# Reading a minibinder interface on Cys-tRNA(Pro)/Cys-tRNA(Cys) deacylase

The starting design is an 85-residue minibinder that rests two helices against its target, Cys-tRNA(Pro)/Cys-tRNA(Cys) deacylase. All structures here are computed, and every effect on binding is a prediction rather than a measurement.

Target: MARAKRPSGVATPAVAELLRLGVSHSTHSYEHDPAHPSYGLEAAEALGVDPSRVFKTLVVQADGELAFGIVPVPCRLDLKALASALGAKRCEMAPPELAERRTGYVTGGISPLGQRSRLRTVLDASALEHGTIHVSGGRRGFEVELAPADLVHALTAFVSVIARD

Starting binder: MAEEAFTPEDAASLAEVLIRHGERLLRLLRRARRGGFSADERRRLRRQIRVFRRIFARALRAGRRRGLPRRIRRALARILRRLRR

Predicted structure:
Amino acid sequence: MARAKRPSGVATPAVAELLRLGVSHSTHSYEHDPAHPSYGLEAAEALGVDPSRVFKTLVVQADGELAFGIVPVPCRLDLKALASALGAKRCEMAPPELAERRTGYVTGGISPLGQRSRLRTVLDASALEHGTIHVSGGRRGFEVELAPADLVHALTAFVSVIARD
Amino acid sequence: MAEEAFTPEDAASLAEVLIRHGERLLRLLRRARRGGFSADERRRLRRQIRVFRRIFARALRAGRRRGLPRRIRRALARILRRLRR
């Protein structure tokens, strides 16, 4: 049994970046269950949020360079659409250990925010249909909620239709 | 409920994002009409256009109600009309 969530005084790099930029946001914590089959669906369930408003950050290699694709948790990433958005010939999912090493986060807690080196980022256009969305705050069981246009600005993200069913 | 939490500041930020990406989409559409796009590429572009048309229309309606500057509303409307072609 995990003890009560730690005080919010221990910021992740993601939250630290948002504070530094003056970006309005909320943070949400829940007790992560290692047996749950899906990190993103668990977040939606635990927080009582429509899964289409919870976004997962997926790490790809686009012509050998790392990049992020951010899509709703119930969706799959369309790798060809992402490659097109990045101007790359080909995209494939990055190996998990490479993704963790280069982002400094763990799988299931990868935030697009707080990166030491900025990765090219594409946000699925469906994000713009919502007043706020959730992304990982940089550890399992920790979410950040913010306006999608603010996320685009903070990441200098490109917006495209990159999610598929 | 959460979808209705747009503020006037959020509407302006959304409009800026949409104008930037809508102009890029129009450029891609013009290139596709000149040829050089595969059937797959054209299909993905049409899906992009369909989704963005919906989002632009929503943003324009919300912007009218929230007092978005007329210059910005005109830019959104112009892009939307061109995406509908």

On binder helix 1, L14, V17 and L18 gather around target L128, while H21 and R24 lie against target F158. On helix 2, Q48 hydrogen-bonds to target S160 and the backbone of V161; V51, F52 and I55 supply nonpolar packing; and R54 and R58 form salt bridges with target E129.

Replacements are always in the binder. Each variant is compared with its parent, the best design up to that point.

## D10H

What does D10H do to predicted affinity? It leaves it about the same.

On helix 1, D10 sits near the like charge of target D150. Histidine removes that pairing but only grazes D150, and binder F6 loses its packing on target G131. Any electrostatic relief may be small or offset. The parent stays.

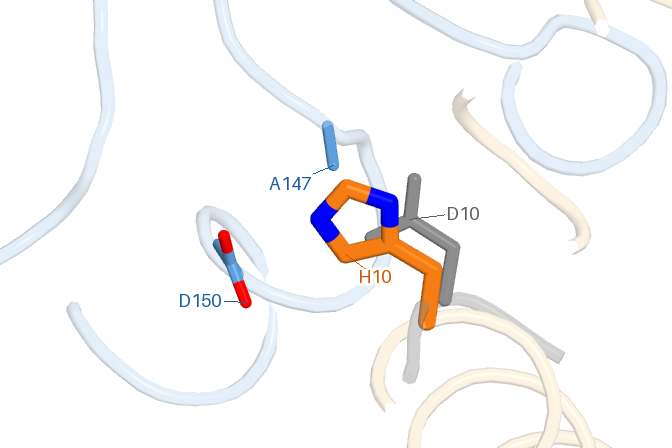
D10H beside target A147 and D150, with the old side chain gray, the new one orange and target residues blue. The close-ups each come from a single predicted structure, whose polar contacts are dashed; the text counts only contacts that most of the models share.

## R24H+R54Q

Does R24H+R54Q weaken predicted binding? Yes, greatly.

In the parent, R24 packs against target F158 and R54 pairs with target E129. The variant has no reliable docked position. Neutral glutamine cannot keep the salt bridge, a plausible cost, but either replacement could be responsible. Neither is kept.

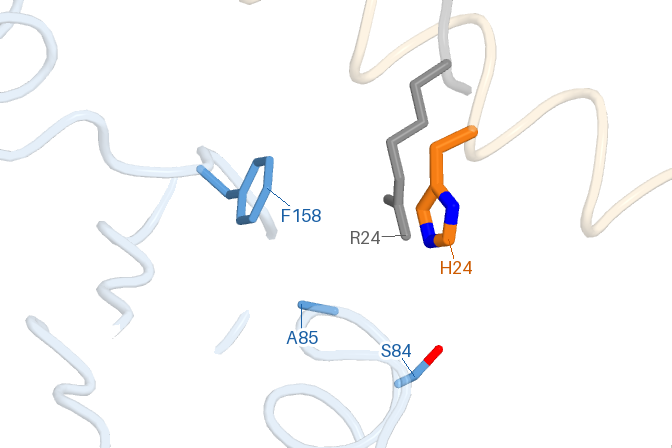
R24H with target S84, A85 and F158.

## I55F

How does I55F affect modeled binding? It impairs it severely.

I55, on helix 2, fits against target A125 and E129. With phenylalanine, no convincing complex emerges. The larger, rigid ring may be hard to accommodate in this parent, which keeps its isoleucine.

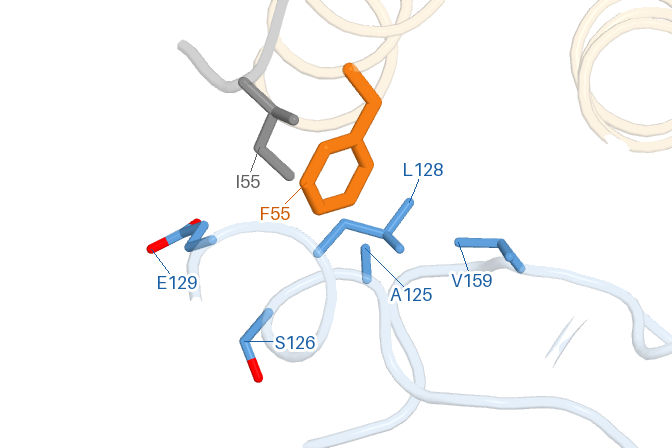
I55F among target A125, S126, L128, E129 and V159.

## E3I+F6M+H21Q

Is E3I+F6M+H21Q expected to bind better than the parent? Yes, it is the better binder.

In the N-terminal loop, E3 only brushes target G131, whereas I3 packs on target E129. Removing a negative charge near that glutamate may help. M6 touches target G131 less than F6 does. On helix 1, Q21 retains histidine's contact with target V159 but not F158. Binder R24 also leaves F158, while R47 gains packing on target V161.

No single replacement can be credited, and all three enter the new parent.

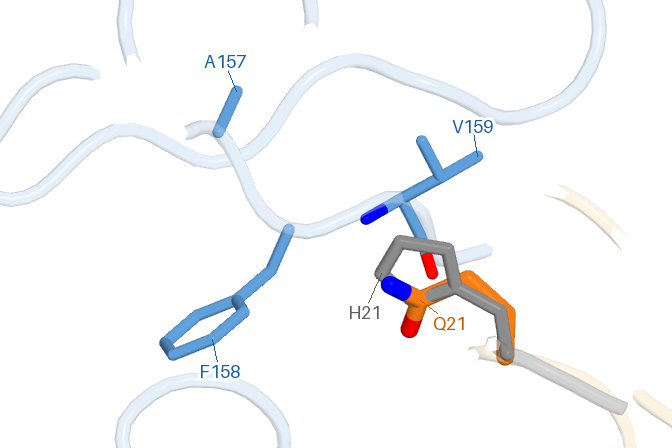
H21Q beside target A157, F158 and V159.

## L14D+R54L

What happens to predicted affinity with L14D+R54L? It falls sharply.

L14 normally covers target L128, and R54 pairs with target E129. Aspartate brings charge to a nonpolar contact, while leucine removes a charge that has a partner. Either could explain why the variant finds no dependable placement. The parent stands.

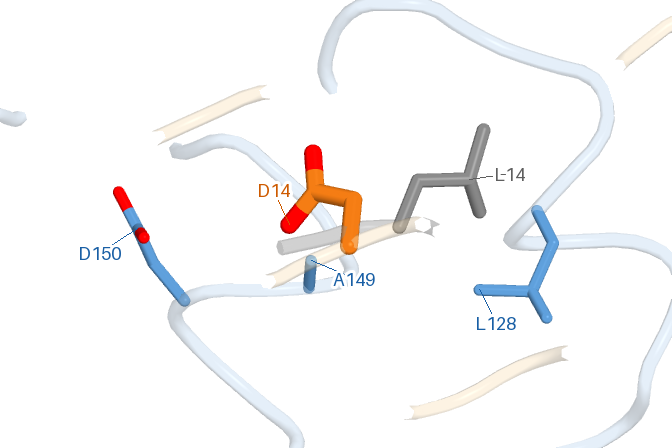
L14D near target L128, A149 and D150, with the variant laid onto the earlier design's pose.

## S13L

What does S13L do to predicted affinity? It reduces it.

S13, on helix 1, lightly touches target A149 and H153. Leucine packs against target A149 and D150, but the added contact does not pay, perhaps because it crowds the interface edge or shields the aspartate from water. Serine stays.

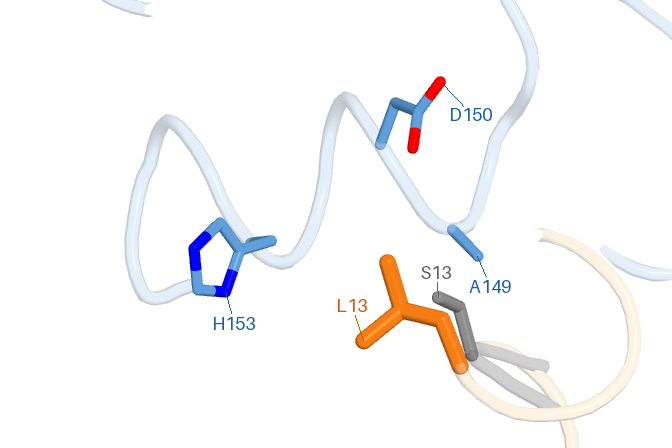
S13L with target A149, D150 and H153.

## R54F

Does R54F make the binder weaker in the model? Yes, much weaker.

Phenylalanine cannot reproduce arginine's salt bridge to target E129, and the binder no longer docks convincingly. This variant isolates position 54, suggesting that its long, positive side chain matters, although the ring's bulk could also hurt. R54 is retained.

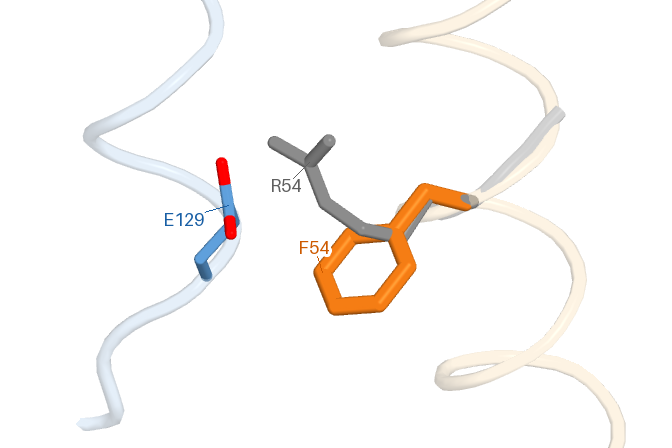
R54F beside target E129, with the variant laid onto the earlier design's pose.

## I3Y+R47D

How does I3Y+R47D change computed binding? It impairs it badly.

The parent's I3 packs on target E129, while R47 packs on target V161 and hydrogen-bonds to the backbone of A163. The variant's placement is uncertain. Aspartate lacks arginine's reach and hydrogen-bond donors, and tyrosine adds bulk to the loop, but their effects cannot be separated. Both are dropped.

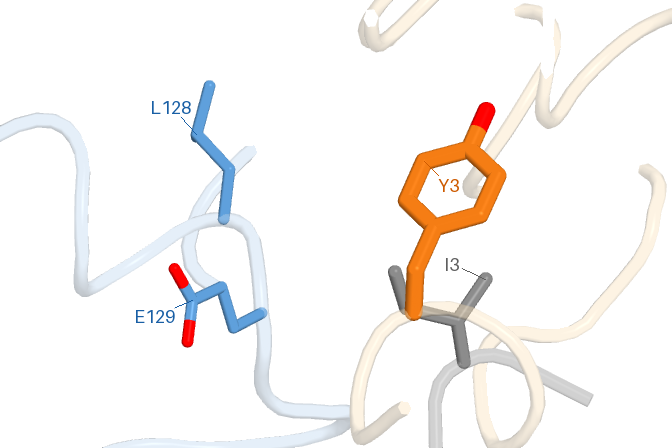
I3Y near target L128 and E129.

## M1H+M6Q+R24M

Is M1H+M6Q+R24M a better predicted binder than the parent? No, it is far poorer.

In the parent, M1 makes a backbone-to-backbone hydrogen bond with target G131, M6 grazes that glycine, and R24 skims target S84 and A85. The variant has no trustworthy pose. Light contacts and a bond that needs no particular side chain do not explain so large a loss. The parent is unchanged.

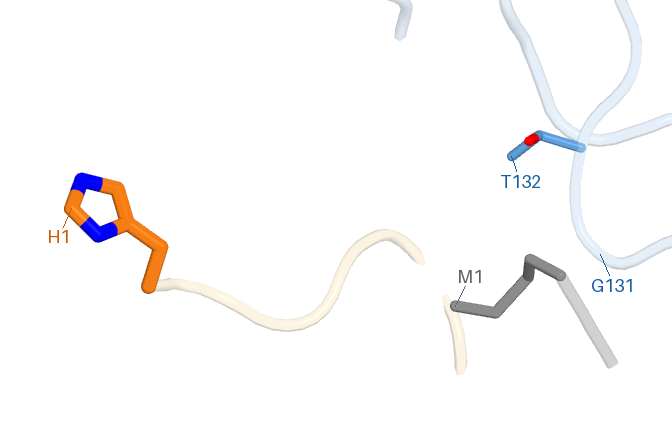
M1H near target G131 and T132, with the variant laid onto the earlier design's pose.

## D10S+R54Q+R58T

What becomes of predicted affinity with D10S+R54Q+R58T? It drops steeply.

Both arginine salt bridges to target E129 disappear, and neither Q54 nor T58 holds a steady contact. The binder adopts a different pose, in which position 10 leaves target D150 and its serine packs on E129 and hydrogen-bonds to that residue's backbone. The arginines probably help set the binder's orientation. These replacements are discarded.

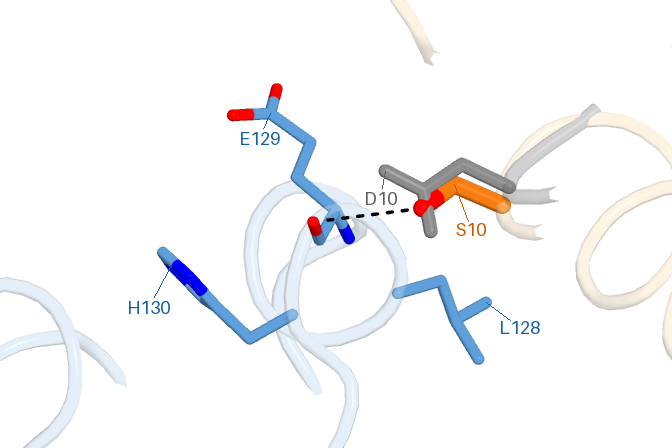
D10S with target L128, E129 and H130, with the old binder laid onto the new pose.

## S13W

What does S13W do to expected affinity? It lowers it greatly.

Tryptophan replaces serine's light touch with packing on target V152 and H153. Binder M6, R24 and F52 gain contacts with target A149, S84 and V161, respectively, but binder V17 loses target V152. The ring seems to disturb its neighbor's fit. Together with S13L, this argues for a small residue here, and S13 remains.

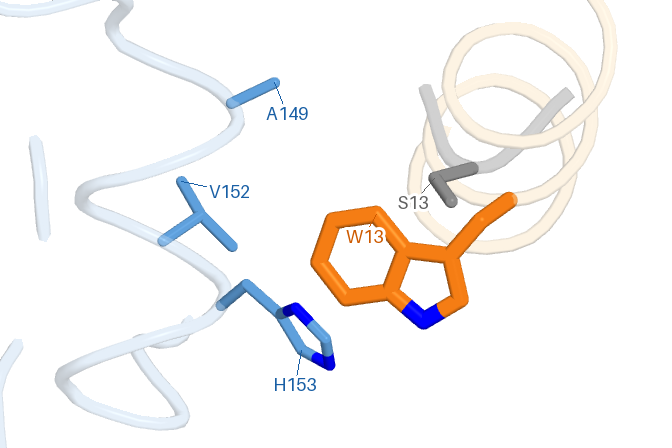
S13W among target A149, V152 and H153, with the old binder laid onto the new pose.

## S13F+Q21N+F52Y

Does S13F+Q21N+F52Y weaken modeled binding? Yes, by a wide margin.

No credible docking remains. S13F again adds bulk near target A149 and H153. Q21N shortens a side chain resting on target V159, and F52Y adds a hydroxyl to a ring packed against nonpolar target A125 and V159. Any of these might contribute, and none is adopted.

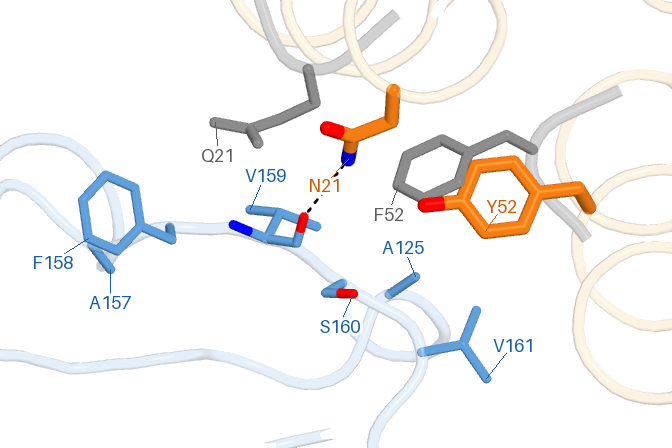
F52Y and Q21N with target A125, A157, F158, V159, S160 and V161.

## R44L

How does R44L affect predicted binding? It enhances it.

On helix 2, R44 lies against target K80 and A81. Leucine keeps only the A81 contact, and binder F52 gains packing on target V161. The likely benefit is removing a positive charge beside a lysine while giving the alanine a nonpolar partner. This variant becomes the parent.

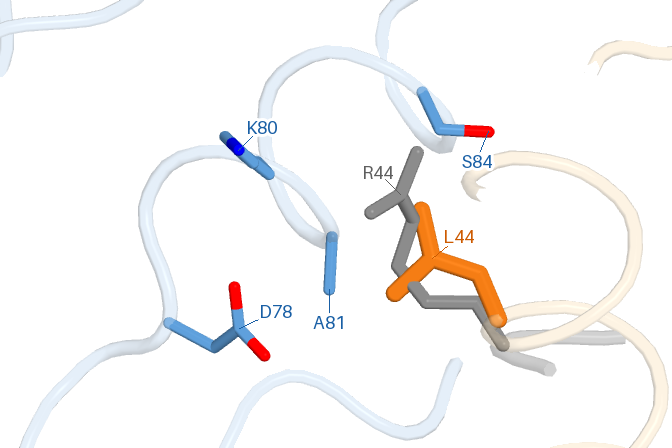
R44L with target D78, K80, A81 and S84.

## A11L+Q48D

Is A11L+Q48D predicted to outperform the parent? Yes, it binds better in the model.

Position 11, on helix 1, has no lasting target contact as either residue. On helix 2, D48 keeps glutamine's hydrogen bonds to target S160 and the V161 backbone, but packs on S160 instead of V161. Binder R47 gains a hydrogen bond to that V161 backbone, and F52 trades target V161 for L128 and V159. Binder L18 and I55 lose target L128 and A125, respectively.

The shorter aspartate may let helix 2 settle differently, though an indirect effect of L11 remains possible. Both carry forward.

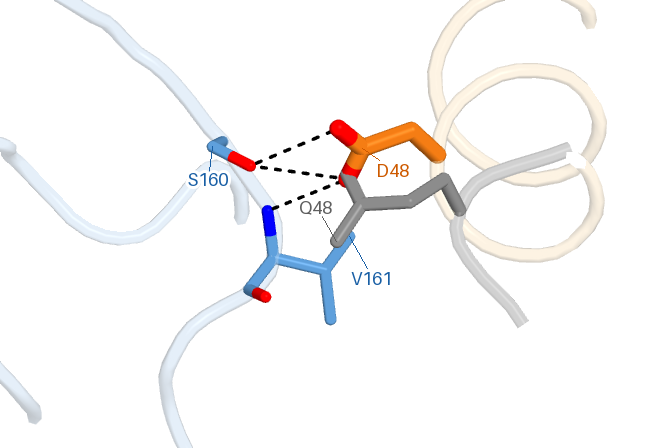
Q48D beside target S160 and V161.

## D10H+I55F

What does D10H+I55F do to computed affinity? It leaves it essentially unchanged.

H10 removes the like-charge pairing with target D150 but makes no steady contact. F55 keeps isoleucine's packing on target L128 and E129 and adds A125, while binder I3 loses target E129. The ring that fared so badly earlier is tolerated here, so its effect apparently depends on the surrounding sequence. The parent stays.

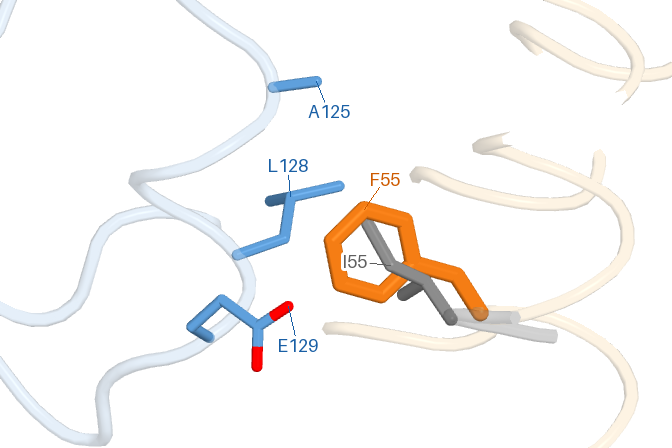
I55F with target A125, L128 and E129.

## What the target favors

The best design carries E3I+F6M+A11L+H21Q+R44L+Q48D and is predicted to bind far better than the start, with a confidently modeled interface.

Final binder: MAIEAMTPEDLASLAEVLIRQGERLLRLLRRARRGGFSADERRLLRRDIRVFRRIFARALRAGRRRGLPRRIRRALARILRRLRR

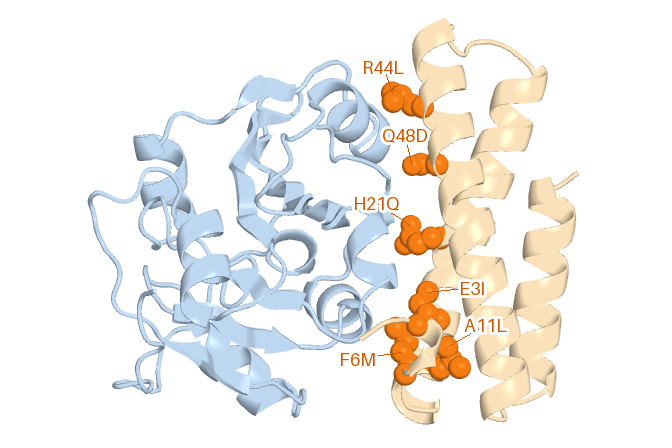
The whole final complex, with the target pale blue, the binder pale orange and side chains that differ from the start as orange spheres.

The predictions favor a nonpolar center: binder L14, V17, F52 and I55 around target L128, with V51 on target V161 and L44 on target A81. Along the target's strand, binder Q21, R47 and D48 supply hydrogen bonds to V159, S160 and V161, mostly through the target's backbone.

At the edges, they favor complementary charge. Binder R58 pairs with target E129, R47 with target D78, and D40 with target K80. Binder R54 also appears worth keeping: every variant replacing it fares far worse, although its salt bridge is not evident in the final model.

The predictions disfavor bulk at binder position 13 and arginine at 44, beside target K80. Charge at 14 and tyrosine at 52 are suspect, but appear only in combinations. Phenylalanine at 55 is at best neutral, and replacing D10 with histidine brings no predicted gain.